The target is a GNAT family N-acetyltransferase from Bacillota, with the sequence: MLTGKKVNLRALELSDLDNNMMWINDREVTRWLVSFTWPTSRKTEEQWLTNRLTSPSATDRVLAIETKDGTYLGNIGLHGIDYISGVAELGIVIGRKEQWGKGYGSDAIRTLLDFAFRDLRLRKIFLRVLGNNIRAQKCYSKIGFKEVGRLKAHQLKDGNFEDLIYMEIFAEEFLALNGLTGDAACDKRESGI

The starting design is a 90-residue minibinder: LDEIDKNGDLPDSARRRLLRAAKAMDSPNPKEAEKGRKINKEYIEGYMKKGFSEEKAKEVFGKFQRAYRRNPKMTPEELKKLLKENFPKQ

This is the structural model for those sequences.
């Protein structure tokens, strides 16, 4: 279990099928995500979860996000982990809408990035985010992600074509912002604009 | 919390209530999930009144929820053992 300030990141369990089904077909949640266009049957999700529990991938890892008292919040993962180049894609969802805006998402990302950069020795993490998902973009920017590409009008969501934004962060940048005291981090970041 | 006895032990009825709360916390219905969280908070606060830190009480109840997810058929006696192992006497 990876321990953050507000959250813990834990292994998925079979009972998380109910948690995943809570949000995976909820349009109020999925409209903000790059994926989950098709309705997902409970049996399809059960098979996916069972495969993760019995045949875990070395290059695709999904964890459950929970509060310190064990409330399920959502999922976070690293996808397409390239151990040779030291790169992976981050995906996150806070599936409980009533828990949005409480800093859980940012704490989960910082917790996973710290593990990815320190323990897995990855060099760079990237993500994709929809152009209309301003809350997520601001969250990623505060953590230190920077926009590096934008595919205009790339995805159709709720009748609107949305941009697909690529953002990334290097291990050095993350550790300077989140693992160093004061002045040394500031000097490096000011020159990197 | 009135259900915690003088020795800090939970009665069988309180353990059964906690098991129902553990199921409710993972409900897709937000109102049911909130009810489960409120029940857990009640007992967390009860253990704090017995001298445990908020951090310790939350940690133990997090362990309980994870154990319940692995074994949804957890009995009140199994919960009793978990609580006893994680809330040691002074």
């Amino acid at each position: 279990m990876l321990t953050g300030k507000k959250v813990n990141l834990r292994a998925l369990e079979l009972s998380d099928l109910d948690n995943n089904m809570m949000w995976i077909n909820d349009r109020e949640v999925t409209r903000w995500l790059v994926s989950f266009t098709w309705p997902t049957s409970r049996k399809t999700e059960e098979q996916w979860l069972t495969n993760r529990l019995t045949s875990p991938s070395a290059t695709d890892r999904v964890l459950a996000i929970e509060t310190k008292d064990g409330t399920y919040l959502g999922n976070i993962g690293l996808h397409g982990i390239d151990y040779i180049s030291g790169v992976a894609e981050l995906g996150i969802v806070i599936g409980r809408k009533e828990q949005w805006g409480k800093g859980y998402g940012s704490d989960a990302i910082r917790t996973l990035l710290d593990f990815a950069f320190r323990d897995l020795r990855l060099r760079k993490i990237f993500l994709r985010v929809l152009g209309n998902n301003i809350r997520a973009q601001k969250c990623y920017s505060k953590i230190g992600f920077k926009e590096v590409g934008r595919l205009k009008a790339h995805q159709l969501k709720d009748g609107n074509f949305e941009d697909l934004i690529y953002m990334e962060i290097f291990a050095e940048e993350f550790l300077a912002l989140n693992g160093l005291t004061g002045d040394a981090a500031c000097d490096k970041r000011e020159s990197g604009i | 919390l009135d259900e915690i006895d003088k020795n800090g032990d939970l009665p069988d009825s309180a353990r059964r209530r906690l098991l129902r709360a553990a199921k409710a916390m993972d409900s897709p219905n937000p109102k049911e999930a909130e009810k489960g969280r409120k029940i857990n908070k009640e007992y967390i606060e009860g253990y704090m009144k017995k001298g445990f830190s908020e951090e310790k009480a939350k940690e133990v109840f997090g362990k309980f929820q994870r154990a319940y997810r692995r074994n949804p058929k957890m009995t009140p006696e199994e919960l009793k053992k978990l609580l006893k192992e994680n809330f040691p006497k002074q």

All structures here, and the effect of every substitution, are inferred from computational predictions rather than measured.

What does M25->E + D26->G, in the binder's first helix, do to the starting design? This parent has no reliably modelled position on the target, so neither old residue has known contacts. The mutant is a poorer predicted binder and is set aside. It cannot be placed reliably either, so no contact explains the drop.

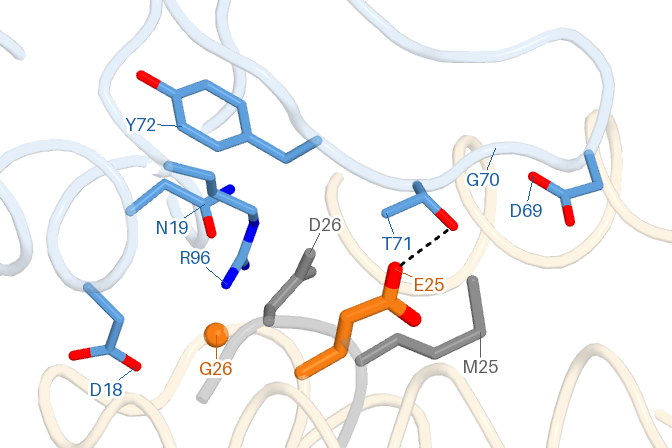
M25->E + D26->G is shown with target residues including D69, T71, Y72 and R96, with old side chains in gray, new ones in orange and the target's in blue. In every panel, a dashed line is a polar contact in that particular model; some don't hold up in repeat predictions, and the text doesn't count them.

How does M25->Y + R37->Q fare, with an aromatic ring added to the first helix and a positive charge removed from the second? Neither original residue has an assignable partner. The mutant scores below the parent, which is kept. Its placement is uncertain, leaving the cause open.

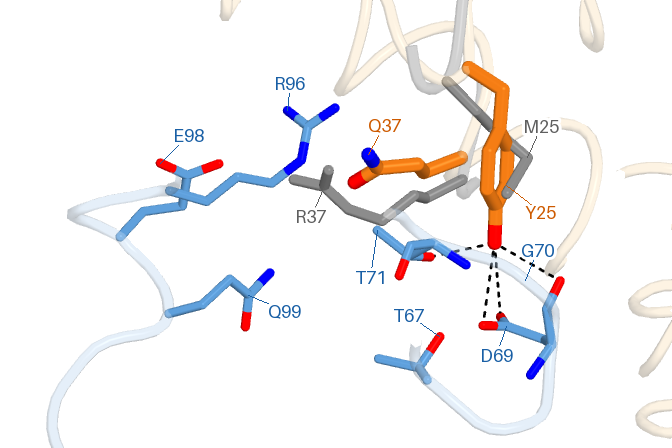
M25->Y + R37->Q is shown with target residues including D69, T71, R96 and E98.

What follows from D9->G + G62->Q, which puts a glycine into a loop and takes one out of the third helix? The old contacts are again unknown. The pair is predicted to be deleterious. Glutamine usually suits a helix better than glycine does, but without a trustworthy complex the effect of either substitution cannot be traced.

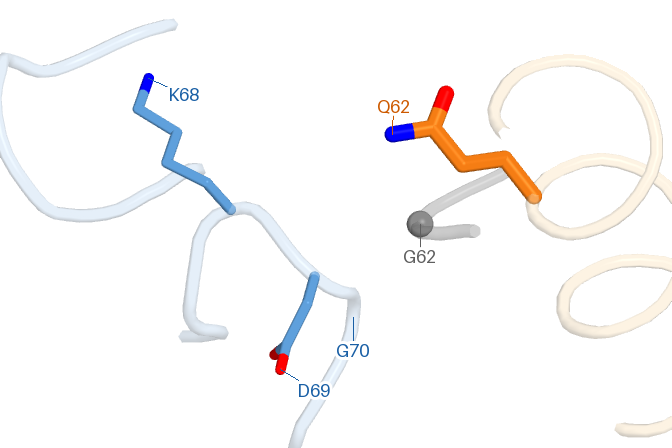
G62->Q appears with target K68, D69 and G70.

Does N40->H + K58->E help or hurt? These positions lie in the binder's second and third helices, with no established contacts. The mutant is predicted to bind more weakly than the parent. It finds no definite pose, and the charge reversal cannot be judged apart from the histidine.

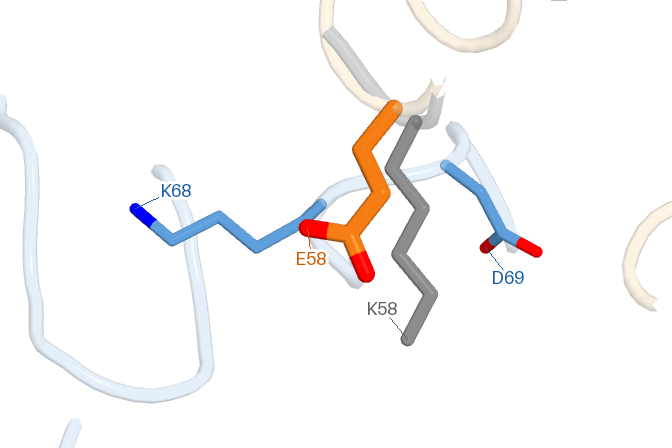
K58->E appears with target K68 and D69.

What happens when the third helix takes E59->I + R66->E, replacing two charged residues whose partners are unknown? The mutant scores below the parent. Its docking is too uncertain to supply a reason, and the starting design stays.

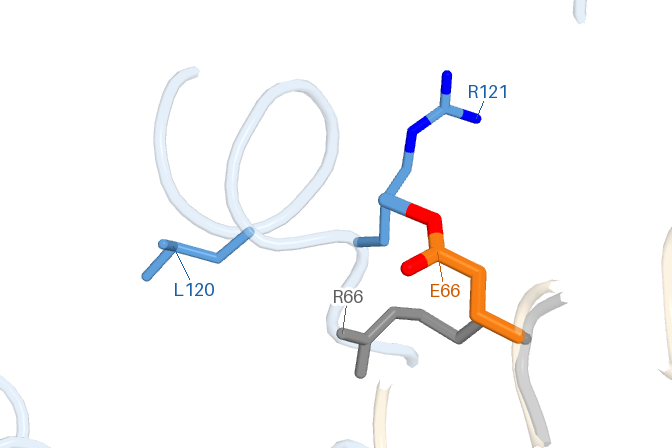
R66->E is shown with target L120 and R121, with the old binder laid onto the new pose.

How does D26->G + G62->A compare, with a glycine gained in the first helix and lost from the third? Neither old residue has a defined contact. This mutant is a poorer predicted binder, with no dependable pose. Both mutants carrying D26->G have lost ground, perhaps because glycine loosens the helix, but each has a second substitution that could be responsible.

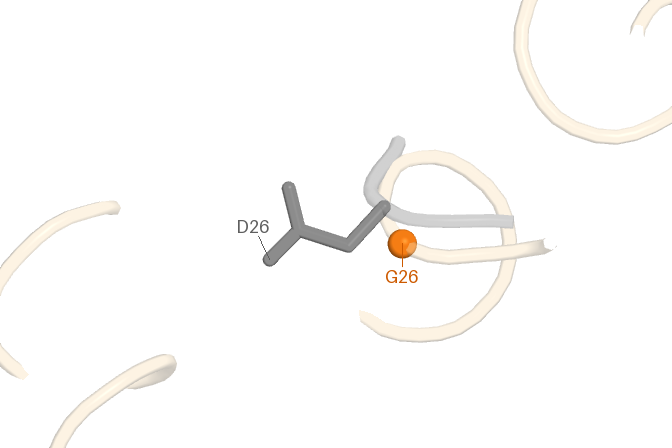
D26->G is shown with the old binder laid onto the new pose and no target residue close enough to draw.

And what of D26->S + G62->E, at the same two positions with unassigned contacts? Predicted binding is weaker, so the parent is unchanged. No credible interface emerges to explain it. Since position 26 receives serine here, glycine's flexibility cannot account for every loss involving that site.

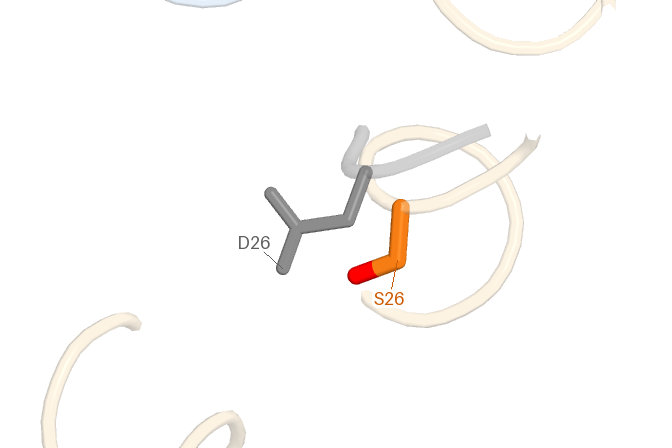
D26->S is shown with the old binder overlaid on the new pose and no target residue near enough to include.

What is the effect of N40->R + F52->W, in the second helix and the loop after it? Neither old residue has a known partner on the target. The mutant is a better predicted binder and becomes the parent, carrying both substitutions forward.

The complex can now be modelled with enough confidence to read its contacts. Binder R40 forms a hydrogen bond to the backbone of target D69, in a loop, while binder W52 makes no consistent contact. Arginine's long reach and hydrogen-bond donors plausibly suit this acidic spot. The substitutions arrive together, however, and tryptophan could contribute through the binder's own fold.

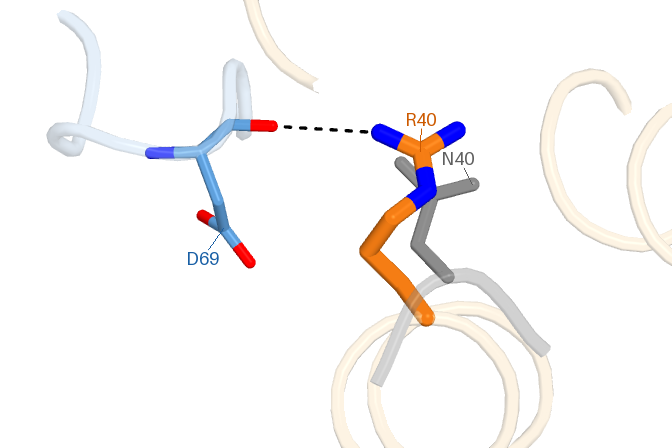
N40->R is shown with target D69.

How does the new parent respond to R37->K + I44->F, both in the second helix? Binder R37 rests against target T71 and forms a salt bridge with target E98, close to the like charge of target R96. Binder I44 lies against target D69. The mutant is predicted to bind much more weakly, and its placement becomes unreliable. Lysine keeps the charge but lacks arginine's broad guanidinium group, and phenylalanine may be too bulky for the space isoleucine fills. Either could be the cause.

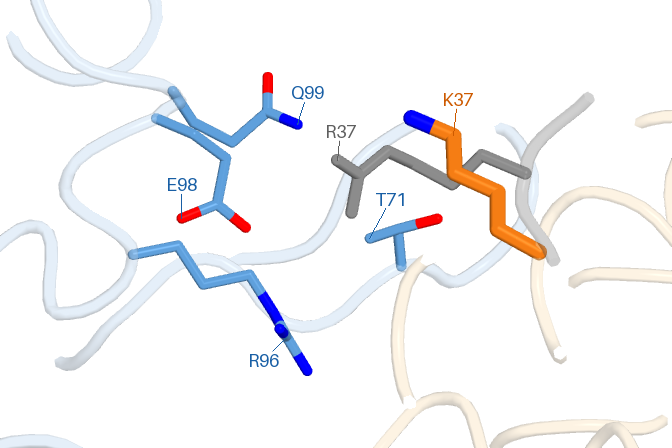
R37->K is shown with target T71, R96, E98 and Q99.

What does K58->Y + R66->T do in the third helix? Binder K58 sits against target K68 and D69, while binder R66 touches target R10 and makes a salt bridge with target E66. The mutant scores far below the parent and has no clear pose. Threonine cannot replace the salt bridge, and tyrosine puts a rigid ring where a flexible, charged chain lay. Losing two positive charges near acidic target residues is a plausible cost.

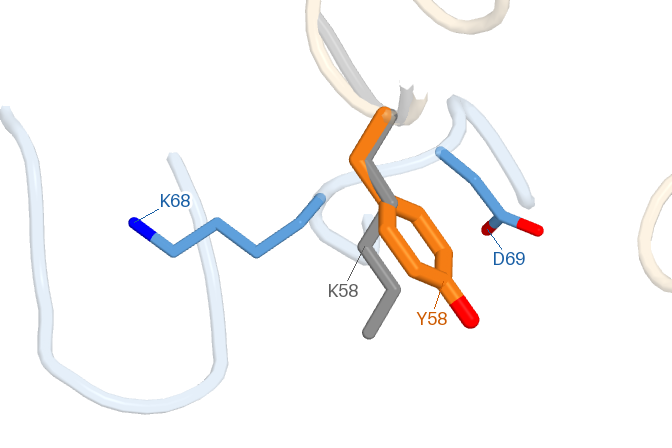
K58->Y is shown with target K68 and D69, with the mutant laid onto the parent's pose.

Where does I4->V + R40->V land relative to the parent? Binder I4, in a loop, has no lasting contact with the target, and binder R40 donates its hydrogen bond to the backbone of target D69. The pair is predicted to be strongly deleterious, and the binder's position is no longer defined. A valine side chain cannot make that bond, so the loss of arginine is the likelier cause, though it is not tested alone.

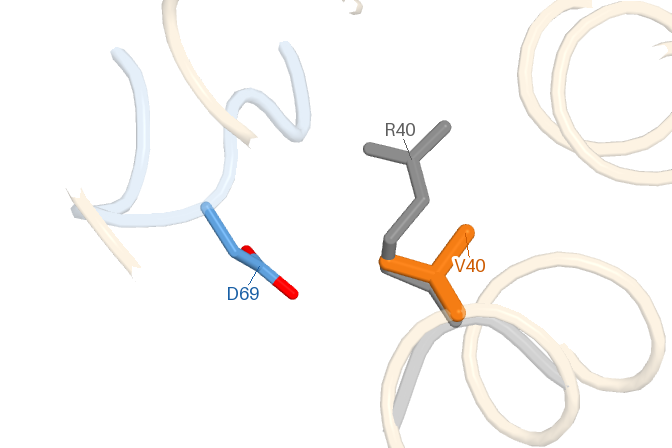
R40->V is shown with target D69, with the mutant overlaid on the parent's pose.

What comes of P30->H + R37->L? Binder P30, early in the second helix, leans on target E98, the same residue that binder R37 pairs with while touching target T71. The mutant is a poorer predicted binder, and its contacts cannot be read reliably. Leucine removes any repulsion from target R96, but also the salt bridge. Glutamine, lysine and leucine at position 37 all appear in losing mutants, which suggests a preference for arginine, although none is tried by itself.

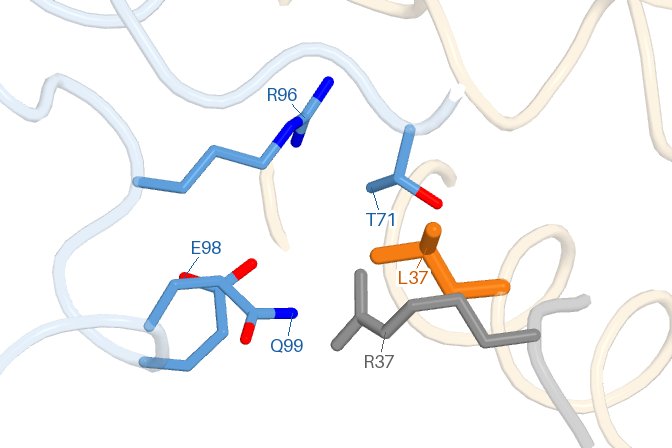
R37->L appears with target T71, R96, E98 and Q99.

How does P30->K + K58->Y turn out? In the parent, P30 contacts target E98, and K58 contacts target K68 and D69. Predicted binding is far weaker, with no settled pose. A lysine near a target glutamate might seem attractive, but proline's compact ring may matter more for the local shape. K58->Y also appears in an earlier large loss, so the blame could lie with either substitution.

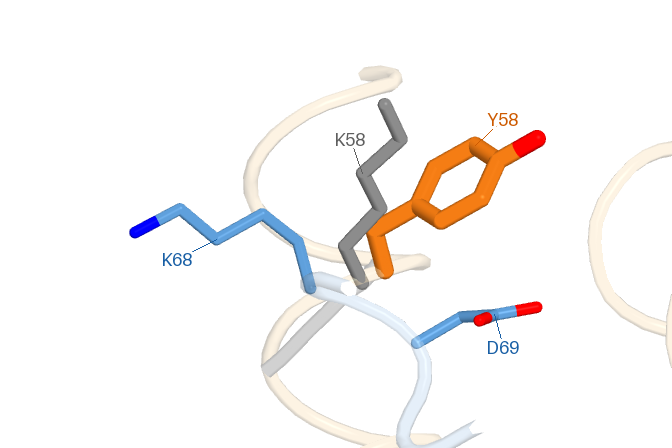
K58->Y appears with target K68 and D69.

Is G46->A + Q65->R a gain or a loss? Binder G46, in the second helix, makes no regular contact, and binder Q65, in the third, lies against target G70. The mutant scores far below the parent and cannot be docked with confidence. A glycine offers arginine no charged partner, and the binder already has arginines nearby at 66 and 69, so crowding or repulsion is possible. The alanine could also disturb the binder's internal packing.

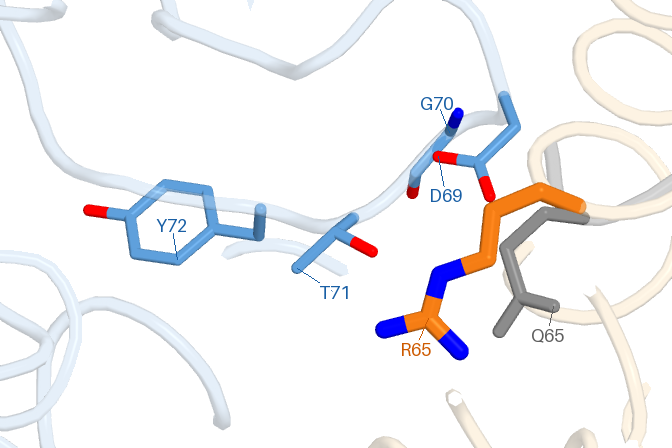
Q65->R is shown with target D69, G70, T71 and Y72, with the mutant laid onto the parent's pose.

What results from I4->V + Q65->M? Binder I4 has no persistent partner on the target, and binder Q65 touches target G70. The mutant is predicted to bind much more tightly and becomes the parent, with both substitutions kept.

Binder M65 still lies against target G70, and binder V4 makes no stable contact. Elsewhere, binder R40 now presses against target D69, forms a salt bridge with it and adds a hydrogen bond to target T71. Binder M25 gives up its contact with target T71 and the hydrogen bond from its backbone to target R96. A flexible, nonpolar methionine may fit the flat surface at the glycine better than glutamine or arginine, letting the binder settle onto this loop. I4->V might help indirectly, although it does not rescue the earlier mutant lacking R40.

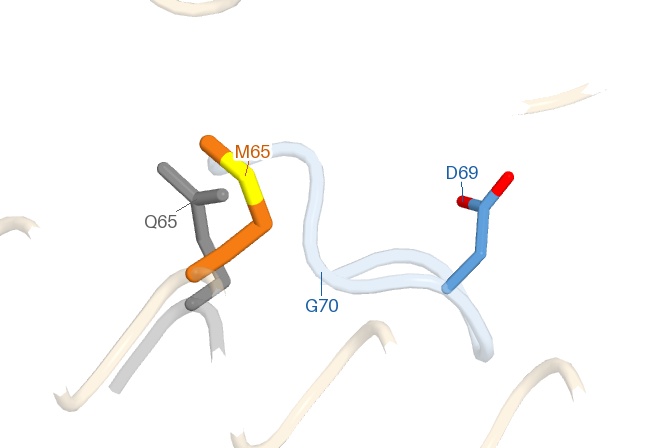
Q65->M is shown with target D69 and G70.

How does this parent take I44->S + R69->K? Binder I44 rests on target D69. Binder R69, in the third helix, forms a salt bridge with target E66 and a hydrogen bond to the backbone of target G70, near the positive target R10. The mutant is a far poorer predicted binder, with an uncertain pose. Lysine's single amino group may be unable to serve both partners, and serine gives up most of isoleucine's packing surface. The two effects cannot be separated.

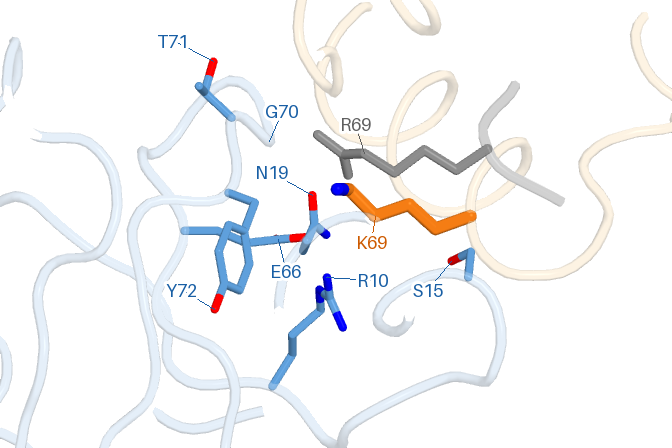
R69->K is shown with target residues including R10, E66, G70 and Y72.

What does P30->K + R40->E change? Binder P30 touches target E98, while binder R40 engages both the backbone and side chain of target D69 and hydrogen-bonds to target T71. The pair is predicted to be strongly deleterious, and the parent stays. No reliable complex remains, but glutamate would be expected to repel target D69 and could not donate arginine's hydrogen bonds. P30->K, present in another large loss, may add to the damage.

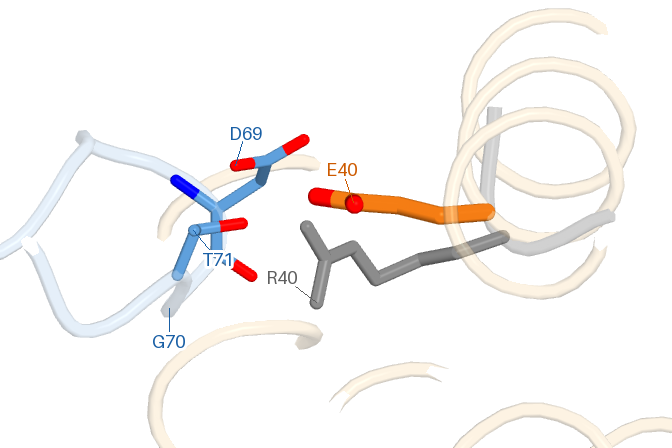
R40->E is shown with target D69, G70 and T71, with the mutant overlaid on the parent's pose.

The best design overall carries I4->V + N40->R + F52->W + Q65->M. It is a far better predicted binder than the starting design, and its interface is modelled with moderate confidence.

Its sequence is: LDEVDKNGDLPDSARRRLLRAAKAMDSPNPKEAEKGRKIRKEYIEGYMKKGWSEEKAKEVFGKFMRAYRRNPKMTPEELKKLLKENFPKQ

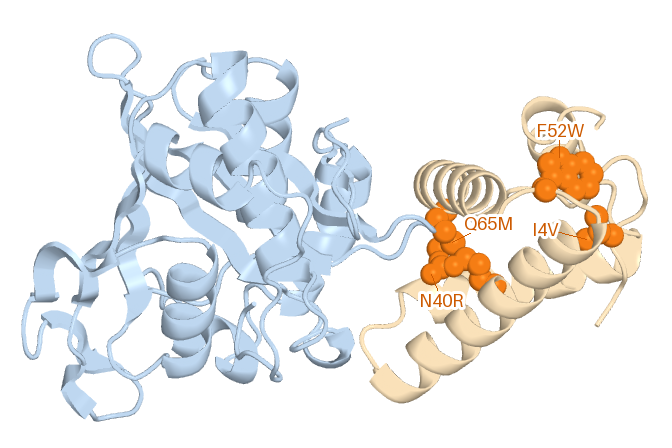
The whole final complex is shown with the target in pale blue, the binder in pale orange and the side chains that differ from the start as orange spheres.

The predictions favor a binder whose second and third helices meet the target loop from K68 to T71, with arginines reaching the acidic residues in and around it. At the center, they favor arginine at binder position 40, engaging target D69 and T71, and an uncharged, flexible methionine at binder position 65, against target G70. On one flank, binder R37 pairs with target E98. On the other, binder R66 and R69 pair with target E66, and binder R70, which is never varied, pairs with target E13. Binder P30, I44 and K58 supply packing, and the backbone of binder D26 and S27 hydrogen-bonds to target R96. Binder V4 and W52 have no evident role at the interface.

The predictions disfavor short or acidic replacements for the tested arginines, and even lysine at binder positions 37 and 69, which suggests that reach and hydrogen-bond geometry matter along with charge. Extra positive charge is not welcome everywhere, since mutants with lysine at position 30 or arginine at 65 score far below their parents. So do those with tyrosine at 58, or phenylalanine or serine at 44. Because every substitution is tested in a pair, each of these single-position preferences remains an inference.